# Supplementary Note: Mutations in a Minibinder Directed at a Death-on-curing Protein

The surface covered by the binder is a mostly helical face of the target. It combines a greasy strip of leucine, phenylalanine, valine and alanine side chains with a rim of charged residues and two exposed tyrosines. The target is the death-on-curing protein from Bacteroidota, possibly one domain of it, and the binder is a 65-residue minibinder. All structures and binding outcomes described here were computed; none was measured in an experiment.

Target sequence: MILIEDILELHRLSIKFYGGAEGVRDSGLLESAIGRPFQTFGGNDLYATIFEKAAALGESLIVNHPFVDGNKRTGFLAMVALVESEGFRIIASQEEAYTFTIAISTGVKKVDEIVEWLRINSKA

Starting binder sequence: KYEEAKEAFKKAVNAVYPDVPLSLAEQYELLGRALKADAYIANGPGNEESVKILDEILDELLKEQ

The predicted pose of the binder on its target:
Amino acid sequence: MILIEDILELHRLSIKFYGGAEGVRDSGLLESAIGRPFQTFGGNDLYATIFEKAAALGESLIVNHPFVDGNKRTGFLAMVALVESEGFRIIASQEEAYTFTIAISTGVKKVDEIVEWLRINSKA
Amino acid sequence: KYEEAKEAFKKAVNAVYPDVPLSLAEQYELLGRALKADAYIANGPGNEESVKILDEILDELLKEQ
């Protein structure tokens, strides 16, 4: 599963390659984002599949802005890494990834729509 | 710098994929593909130089395997 250290390494990696300011803006929001995939309600996982867990994680990182910079990039990397850690491969062009990520950041895609995108663009 | 980017990439691979049943080469390819998509998210279509550097890093790392 994804730990805070994993997300921090993905963030550092994205900043190293593509620039931007380093740093966590709000550690509480970061911890909340990482914990969201594993929330339960009535003893059951609120986000049951890896796609749902990835969507919850990615939405929180992108929308809540826990980092100074690179929240969109890190959120996308985190979703892909989490899904692929379970044996899937995400196949999407750079333009498709961009359009998807912007839709999350603007509120056009919420968790359910993010799950759909991840499933459609995944190959087992 | 090239070497710093290469080391950052290797460190991230080790952090993200420690328990998957994949070879190191496969892990490099998976994260490399995701990071290429990230280039466009970072700067839109204008980040081709950084993607070229990533391709060079991947080529080097895969030869070492």

In the starting model, three binder helices met this face. Helix 1 ran along target residues Glu9, Leu10, Leu13, Lys16 and Phe17. Helix 2 lay at the center, with Leu31 and Leu35 on Leu13, Ala37 and Ile41 on Phe76, and Tyr40 on Gln94, Glu95 and Tyr98. Helix 3 closed over Phe17 and Tyr18. In each trial, mutations were made in the best design so far, called the template.

## 1. Trial 1: E4W and A39S

Engineered into the template, the E4W and A39S mutations were predicted to loosen binding to the target by a large margin, and the template was kept. Binder Glu4, on helix 1, had formed a salt bridge with target Lys16; Trp4 only lay against that lysine. On helix 2, Ser39 kept the contact of Ala39 with target Tyr18. The lost charge pairing may have contributed, since tryptophan cannot neutralize a lysine, but the two mutations were not separated.

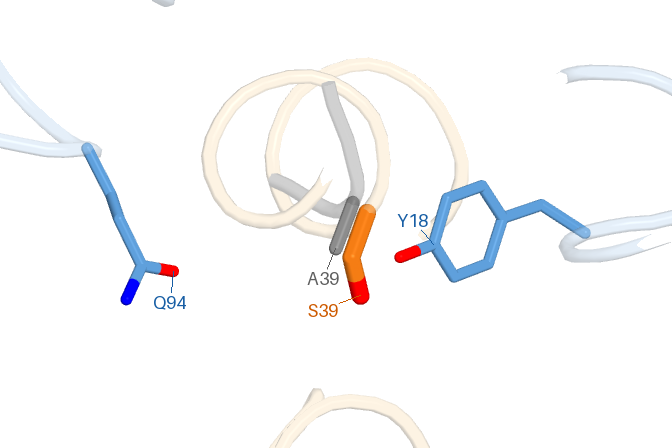
Close-up of A39S beside target residues Tyr18 and Gln94, with the old side chain in gray, the new one in orange and the target's residues in blue. Only one of the repeated predictions is pictured each time, with dashes for its possible hydrogen bonds; a bond that most other predictions lack is treated as absent in the text.

## 2. Trial 2: D38F and Y40L

As a result of D38F and Y40L, predicted affinity decreased greatly, and the template again stood. Both sites are on binder helix 2. Asp38 had hydrogen-bonded to target Ser14 and touched Tyr18, Arg73 and Leu77, while Tyr40 had covered Gln94, Glu95 and Tyr98. The double mutant was not modelled in a reliable position, so its new contacts cannot be read. Loss of the aromatic ring at position 40 is one plausible cause.

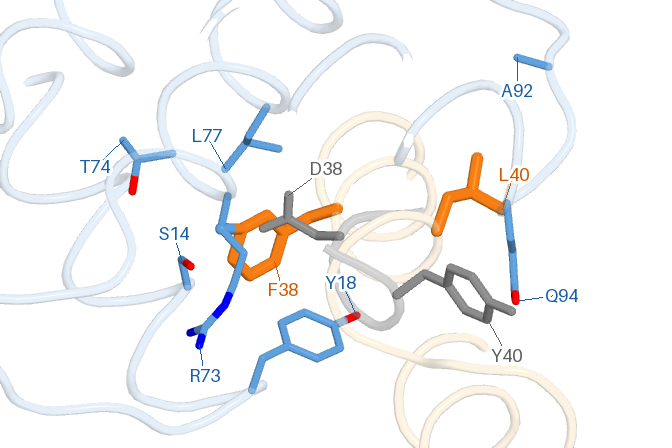
Close-up of D38F and Y40L near target residues Ser14, Tyr18, Arg73, Leu77 and Gln94.

## 3. Trial 3: A34M and K36Q

Following A34M and K36Q, predicted binding to the target was greatly reduced, and neither mutation was carried forward. Ala34, on helix 2, had rested on target Val80; Met34 reached Phe76 as well. Residue 36 hydrogen-bonded to target Gln94 through its backbone, and did so equally as lysine or glutamine. The contacts therefore do not explain the loss. The extra bulk of methionine in a close-packed spot is a possible reason.

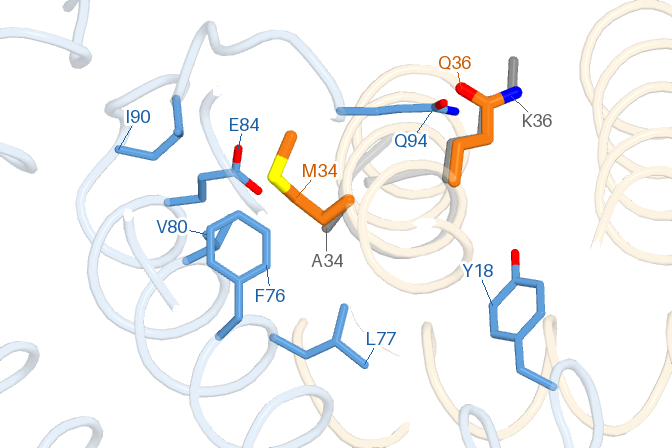
Close-up of A34M and K36Q with target residues Phe76, Val80 and Gln94 among those drawn.

## 4. Trial 4: K11R and D38A

With K11R and D38A in place, the binder was predicted to outbind the template, and it became the new template. On helix 1, Arg11 kept the salt bridge of Lys11 with target Glu9, but also came close to the like-charged Arg12. On helix 2, Ala38 gave up the hydrogen bond to Ser14 and the contacts with Tyr18 and Arg73, and settled on Phe76 and Leu77. Elsewhere, binder Arg33 gained contact with Ile91. A small nonpolar residue may simply suit Phe76 and Leu77 better than a charged one, though the trial does not show which mutation mattered.

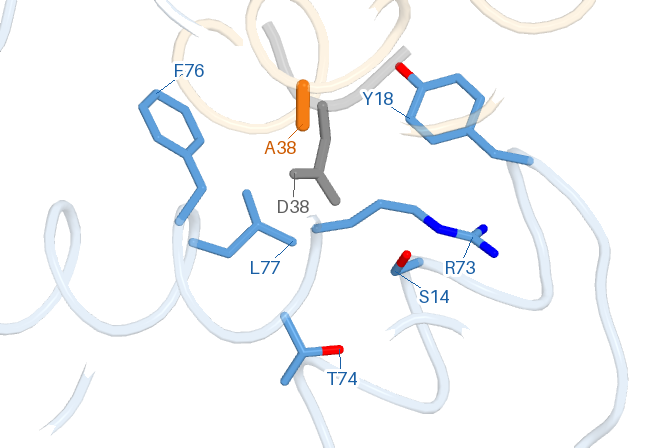
Close-up of D38A with target residues Ser14, Tyr18, Arg73, Phe76 and Leu77 among those drawn.

## 5. Trial 5: R11K and I53L

Engineered into the template, the R11K and I53L mutations were predicted to preserve binding to the target at about the same level, so the template did not change. Lys11, the starting residue, still lay against target Glu9 but no longer showed the salt bridge or the proximity to Arg12. On helix 3, Leu53 made a firmer contact with Phe17 than Ile53 had, and binder Asn43 gained a hydrogen bond to the backbone of Tyr18. Arginine and lysine are both positive, which may be why either was tolerated beside Glu9.

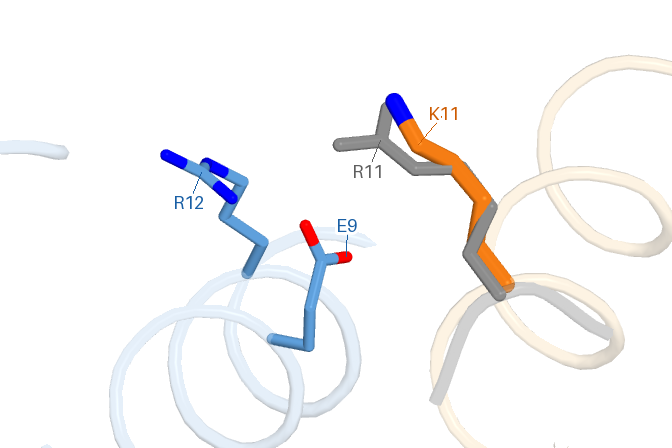
Close-up of R11K facing target residues Glu9 and Arg12.

## 6. Trial 6: I53L and I57F

As a result of I53L and I57F, predicted affinity decreased greatly, and the template was retained. Both sites are on helix 3. This time Leu53 had no lasting contact with the target. Phe57 stayed on target Phe17, as Ile57 had, while the backbone hydrogen bond from binder Lys36 to Gln94 disappeared. Because I53L had been tolerated in another pairing, suspicion falls on I57F, perhaps because phenylalanine is too large for the site.

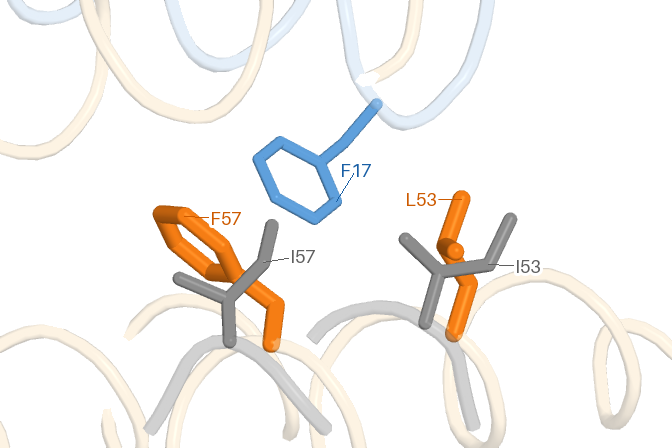
Close-up of I53L and I57F around target residue Phe17.

## 7. Trial 7: R11V and Y40E

Following R11V and Y40E, predicted binding to the target was greatly reduced, and the template stayed in place. Arg11 had paired with target Glu9, and Tyr40 had covered Gln94, Glu95 and Tyr98. No trustworthy placement was obtained for the double mutant, so its contacts are unknown. Y40E removed an aromatic ring, as Y40L had, and also set a negative charge near target Glu95, which would be expected to repel it. R11V may have added to the loss.

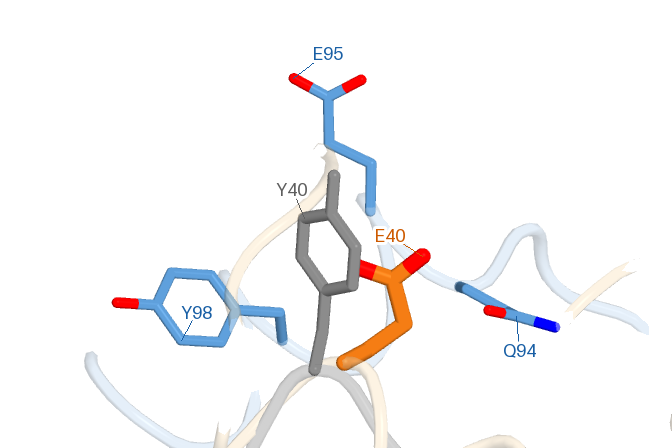
Close-up of Y40E near target residues Gln94, Glu95 and Tyr98.

## 8. Trial 8: A5S and A12P

With A5S and A12P in place, the binder was predicted to underperform the template by a wide margin, and neither mutation was kept. Both sites are on helix 1, where Ala5 touched target Phe17 and Ala12 sat against Glu9 and Leu13. The model gave no dependable position for the mutant. Proline is a poor fit within a helix, so A12P is the likelier culprit, although A5S was never tested alone.

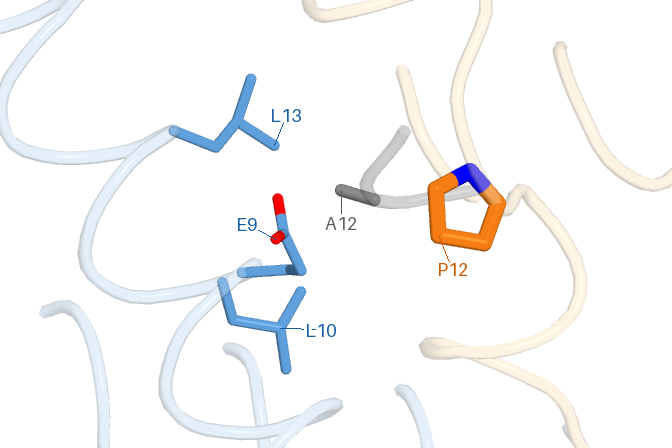
Close-up of A12P, laid onto the earlier design's pose, with target residues Glu9, Leu10 and Leu13.

## 9. Trial 9: L31N and A38L

Engineered into the template, the L31N and A38L mutations were predicted to loosen binding to the target by a large margin, leaving the template as it was. Both sites are on helix 2. Leu31 had rested on target Leu13, and Ala38 on Phe76 and Leu77. Again the mutant's placement was too uncertain to yield contacts. Asparagine is polar and would be a poor partner for Leu13, which may account for part of the loss; the larger leucine at position 38 may account for the rest.

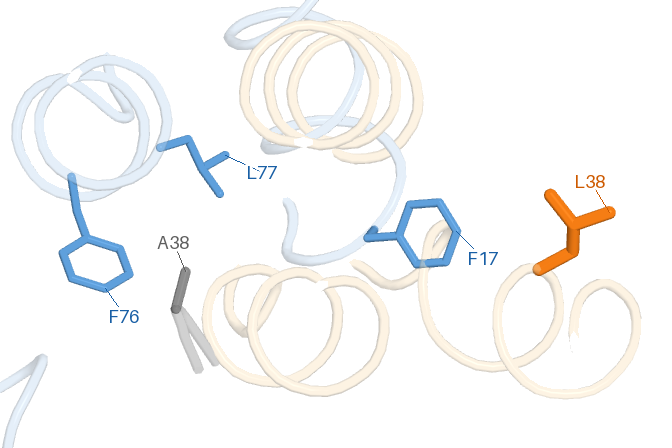
Close-up of A38L, laid onto the earlier design's pose, with target residues Phe17, Phe76 and Leu77.

## 10. Trial 10: A12N and V16T

As a result of A12N and V16T, predicted affinity decreased greatly, and the template was not replaced. Both sites are on helix 1. Asn12 kept the contacts of Ala12 with target Glu9 and Leu13 and added Leu10. Thr16, however, lost the contact of Val16 with Leu10 and only grazed Ala81. Nearby, binder Phe9 came away from Leu13 and Arg11 no longer lay against Glu9. The likely problem was the placing of two more polar side chains against a leucine-rich strip.

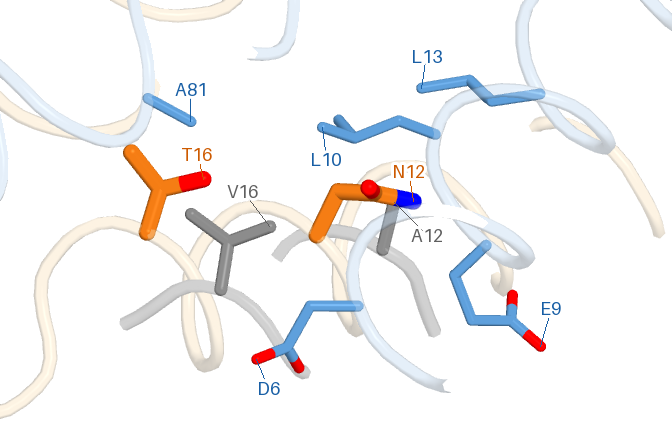
Close-up of A12N and V16T with target residues Asp6, Glu9, Leu10, Leu13 and Ala81.

## 11. Trial 11: K1Y and A39I

Following K1Y and A39I, predicted binding to the target was greatly reduced, and the template held its place. Residue 1, in the loop before helix 1, had no lasting target contact as lysine or tyrosine. On helix 2, Ile39 kept Tyr18 and added Phe17. Binder Arg33 gained hydrogen bonds to the backbones of Ile90 and Ile91, but Leu35 lost its backbone hydrogen bond to Tyr18, and Lys36 lost its own to Gln94. The bulk of isoleucine may have disturbed the helix's fit.

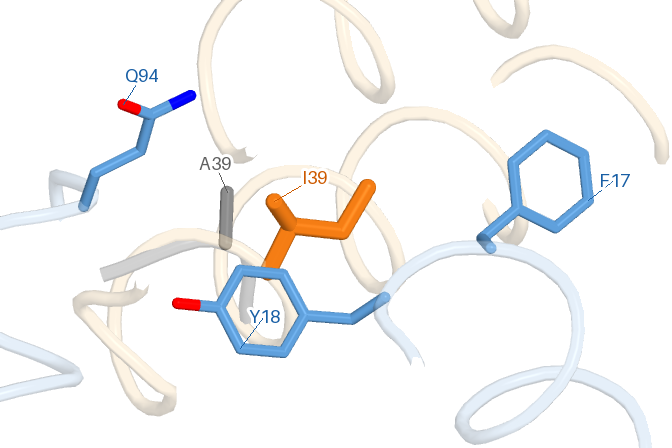
Close-up of A39I with target residues Phe17, Tyr18 and Gln94.

## 12. Trial 12: A42W and I57L

With A42W and I57L in place, the binder was predicted to underperform the template, which was therefore retained. Ala42, near the end of helix 2, had touched target Tyr18 and Arg73; Trp42 kept only Arg73. On helix 3, Leu57 stayed on Phe17 as Ile57 had. Binder Ala38 also lost its contact with Leu77. Tryptophan is far larger than alanine and may have crowded the site, though a share of the loss could belong to I57L.

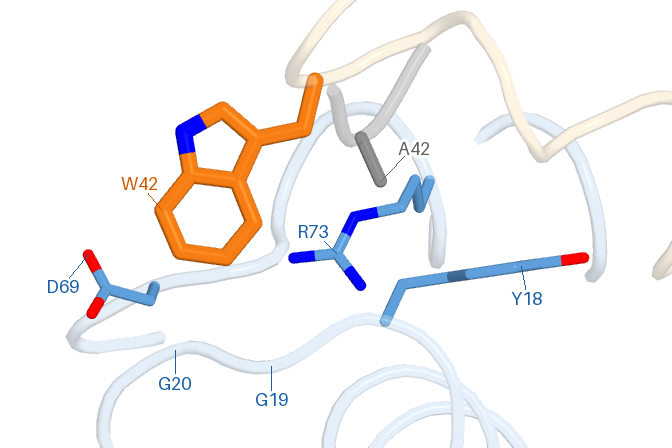
Close-up of A42W with target residues Tyr18, Asp69 and Arg73 among those drawn.

## 13. Trial 13: L31V and A42V

Engineered into the template, the L31V and A42V mutations were predicted to loosen binding to the target by a large margin, and both were dropped. On helix 2, Leu31 had covered target Leu13, while Ala42 had touched Tyr18 and Arg73. The mutant could not be placed with confidence, so no contacts explain the result. Valine is smaller than leucine and may have filled the space over Leu13 less well.

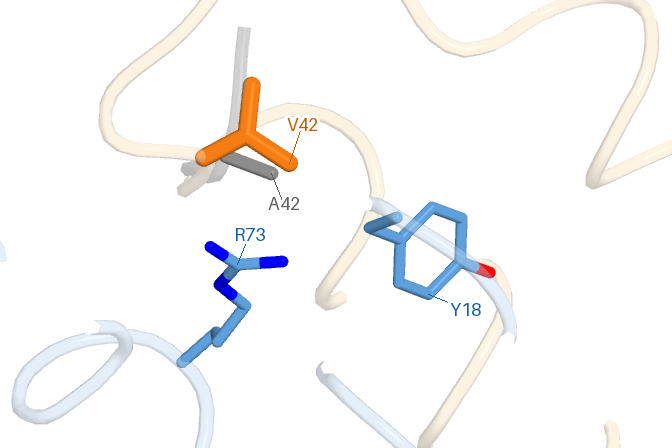
Close-up of A42V beside target residues Tyr18 and Arg73.

## 14. Trial 14: E7Q and A42Q

As a result of E7Q and A42Q, predicted affinity held at about the same level, and the template was left unchanged. Residue 7, on helix 1, had no lasting target contact before or after. Gln42 lost the contact with Tyr18 and only brushed Gly70, Lys72, Arg73 and Tyr98. Binder Leu30 also left Arg89, and Ala38 left Leu77. These losses would suggest weaker binding, so the contacts do not explain why it was expected to hold.

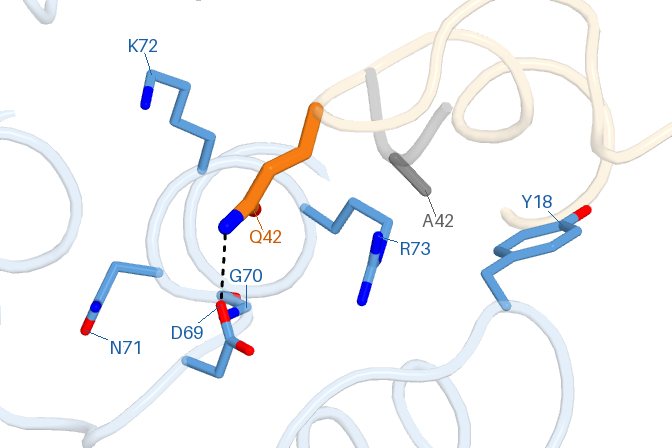
Close-up of A42Q with target residues Tyr18, Gly70, Lys72 and Arg73 among those drawn.

## 15. Trial 15: E7D and A42R

Following E7D and A42R, predicted binding to the target was reduced, and the template remained. Asp7, like Glu7, had no lasting target contact. Arg42 kept Tyr18 and Arg73 and gained a salt bridge with Asp69, but its positive charge lay close to that of Arg73. Binder Lys36 lost its backbone hydrogen bond to Gln94, Ile41 its contact with Ala97, and Asn47 its contact with Tyr18. Repulsion from Arg73 may have offset the new salt bridge.

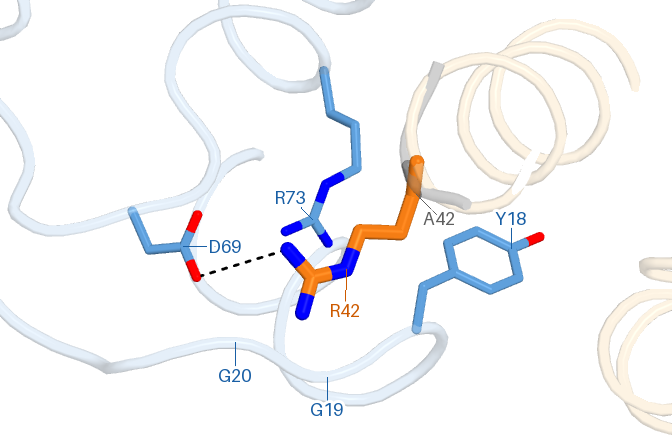
Close-up of A42R with target residues Tyr18, Asp69 and Arg73 among those drawn.

## 16. Trial 16: A5L and A15I

With A5L and A15I in place, the binder was predicted to outbind the template, and both mutations were carried forward in a new template. Both sites are on helix 1. Leu5 kept the contact of Ala5 with target Phe17 and added Lys16, while Ile15 stayed against Glu9 as Ala15 had. Binder Val16 gained Asp6, and Leu30 lost Arg89. Larger nonpolar side chains can cover more surface, which may explain the gain, but the two contributions were not isolated.

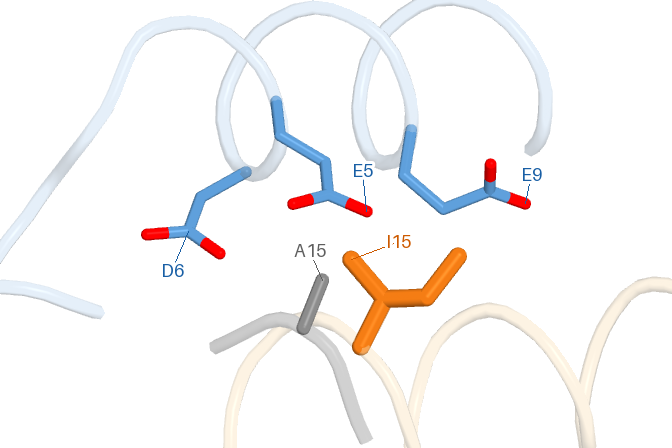
Close-up of A15I with target residues Glu5, Asp6 and Glu9.

## 17. Trial 17: A39G and G44K

Engineered into the template, the A39G and G44K mutations were predicted to preserve binding to the target at about the same level, so the template was not updated. Gly39, on helix 2, barely met Tyr18. In the loop after that helix, Lys44 formed a salt bridge with target Asp69 where glycine had made no lasting contact, but it also sat near the like-charged Arg73. Binder Arg33 lost Ile91, and Lys36 lost its backbone hydrogen bond to Gln94. The new charge pairing may have balanced these losses.

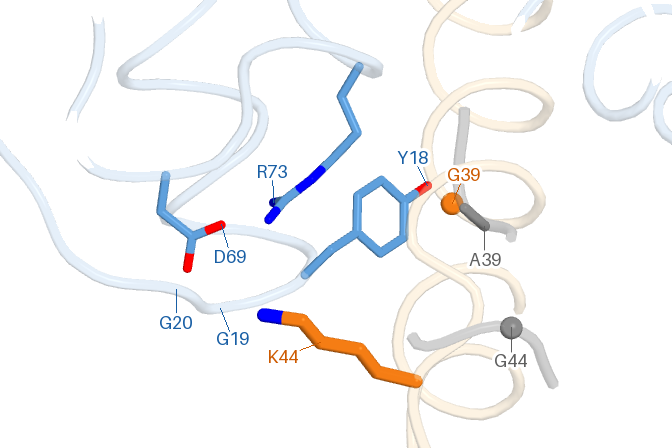
Close-up of A39G and G44K, the old binder laid onto the new pose, with target residues Tyr18, Asp69 and Arg73 among those drawn.

## 18. Trial 18: L30W and A38P

As a result of L30W and A38P, predicted affinity decreased greatly, and the template was kept. Both sites are on helix 2. Trp30 moved from target Glu84 to Arg89. Pro38 lost Phe76, kept Leu77, and added Tyr18 and Arg73. On helix 1, Phe9 lost Leu13 and Val16 exchanged Asp6 and Leu10 for Ala81, while Tyr17 gained a hydrogen bond to Glu84. Proline tends to disrupt helices, which may explain much of the loss.

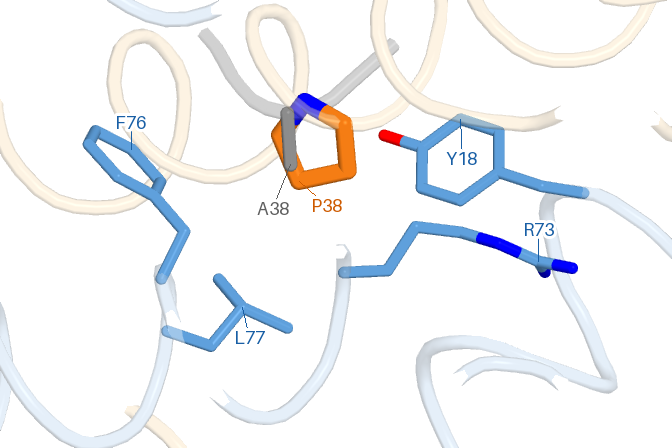
Close-up of A38P with target residues Tyr18, Arg73, Phe76 and Leu77.

## 19. Trial 19: L5A and A38N

Following L5A and A38N, predicted binding to the target was reduced, and neither mutation was adopted. On helix 1, Ala5 kept Phe17 but lost Lys16. On helix 2, Asn38 hydrogen-bonded to target Ser14 and to the backbone of Arg73, and touched Tyr18, Arg73 and Leu77, but left Phe76. Lys36 again lost its backbone hydrogen bond to Gln94. The new hydrogen bonds evidently did not make up for the nonpolar contact lost, if the model is right.

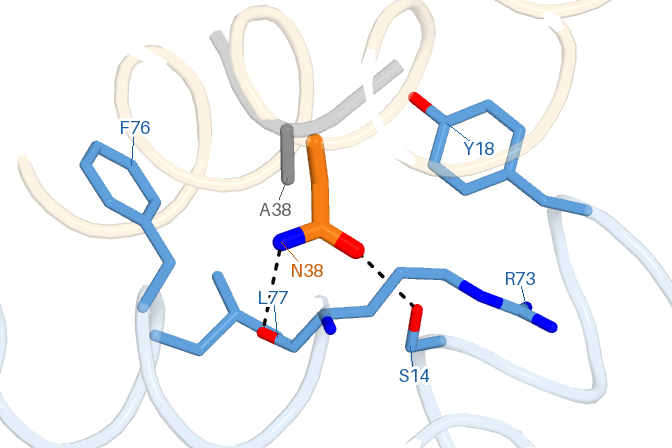
Close-up of A38N with target residues Ser14, Tyr18, Arg73, Phe76 and Leu77.

## The best design

The best design overall was the template set in trial 16. It differed from the starting binder by A5L, K11R, A15I and D38A, and was predicted to bind better than the start, with a confidently modelled interface.

Final binder sequence: KYEELKEAFKRAVNIVYPDVPLSLAEQYELLGRALKAAAYIANGPGNEESVKILDEILDELLKEQ

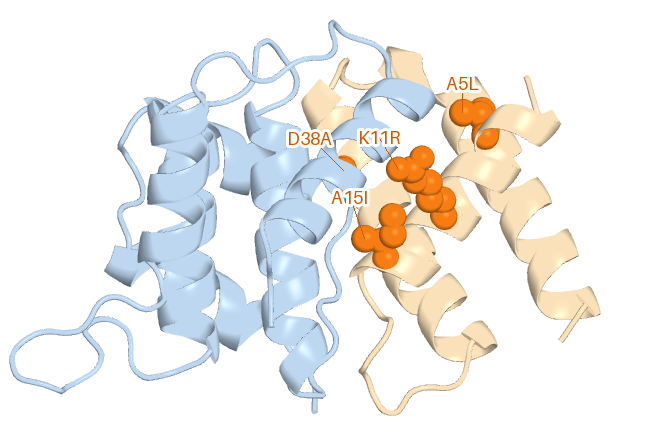
The whole final complex, with the target in pale blue, the binder in pale orange and the side chains that differ from the start as orange spheres.

## What this target wants from a binder

The predictions favor a binder whose central helix lies close against the target, with nonpolar side chains facing Leu13, Phe17, Phe76 and Leu77. Leucine at position 31 is favored over asparagine or valine. Tyrosine at position 40 is favored over leucine or glutamate, in keeping with an aromatic contact to Gln94, Glu95 and Tyr98. All of these replacements were tested in pairs, so the evidence for each position is suggestive, not conclusive.

Small residues appear to suit the tightest places on that helix. At position 38, alanine was part of an improved design, whereas phenylalanine, leucine, proline and asparagine all appeared in weaker ones. Position 39 seemed to tolerate glycine but not isoleucine; serine there also accompanied a loss, though alongside E4W. At position 42, glutamine was tolerated, while tryptophan, valine and arginine were not favored in their pairings.

On helix 1, the predictions favor leucine at position 5 together with isoleucine at 15, alanine at 12 and valine at 16. A positive residue at 11 suits Glu9, with little to choose between lysine and arginine, and glutamate at 4 suits Lys16. On helix 3, isoleucine at 57 is favored over phenylalanine and perhaps over leucine.

What to avoid follows from the same trials: proline within the helices, polar side chains against the leucine strip, negative charge near Glu95, and large side chains where alanine already fits. Added positive charge near Arg73 needs caution, even when it can pair with Asp69. A new hydrogen bond or salt bridge was no guarantee of stronger predicted binding.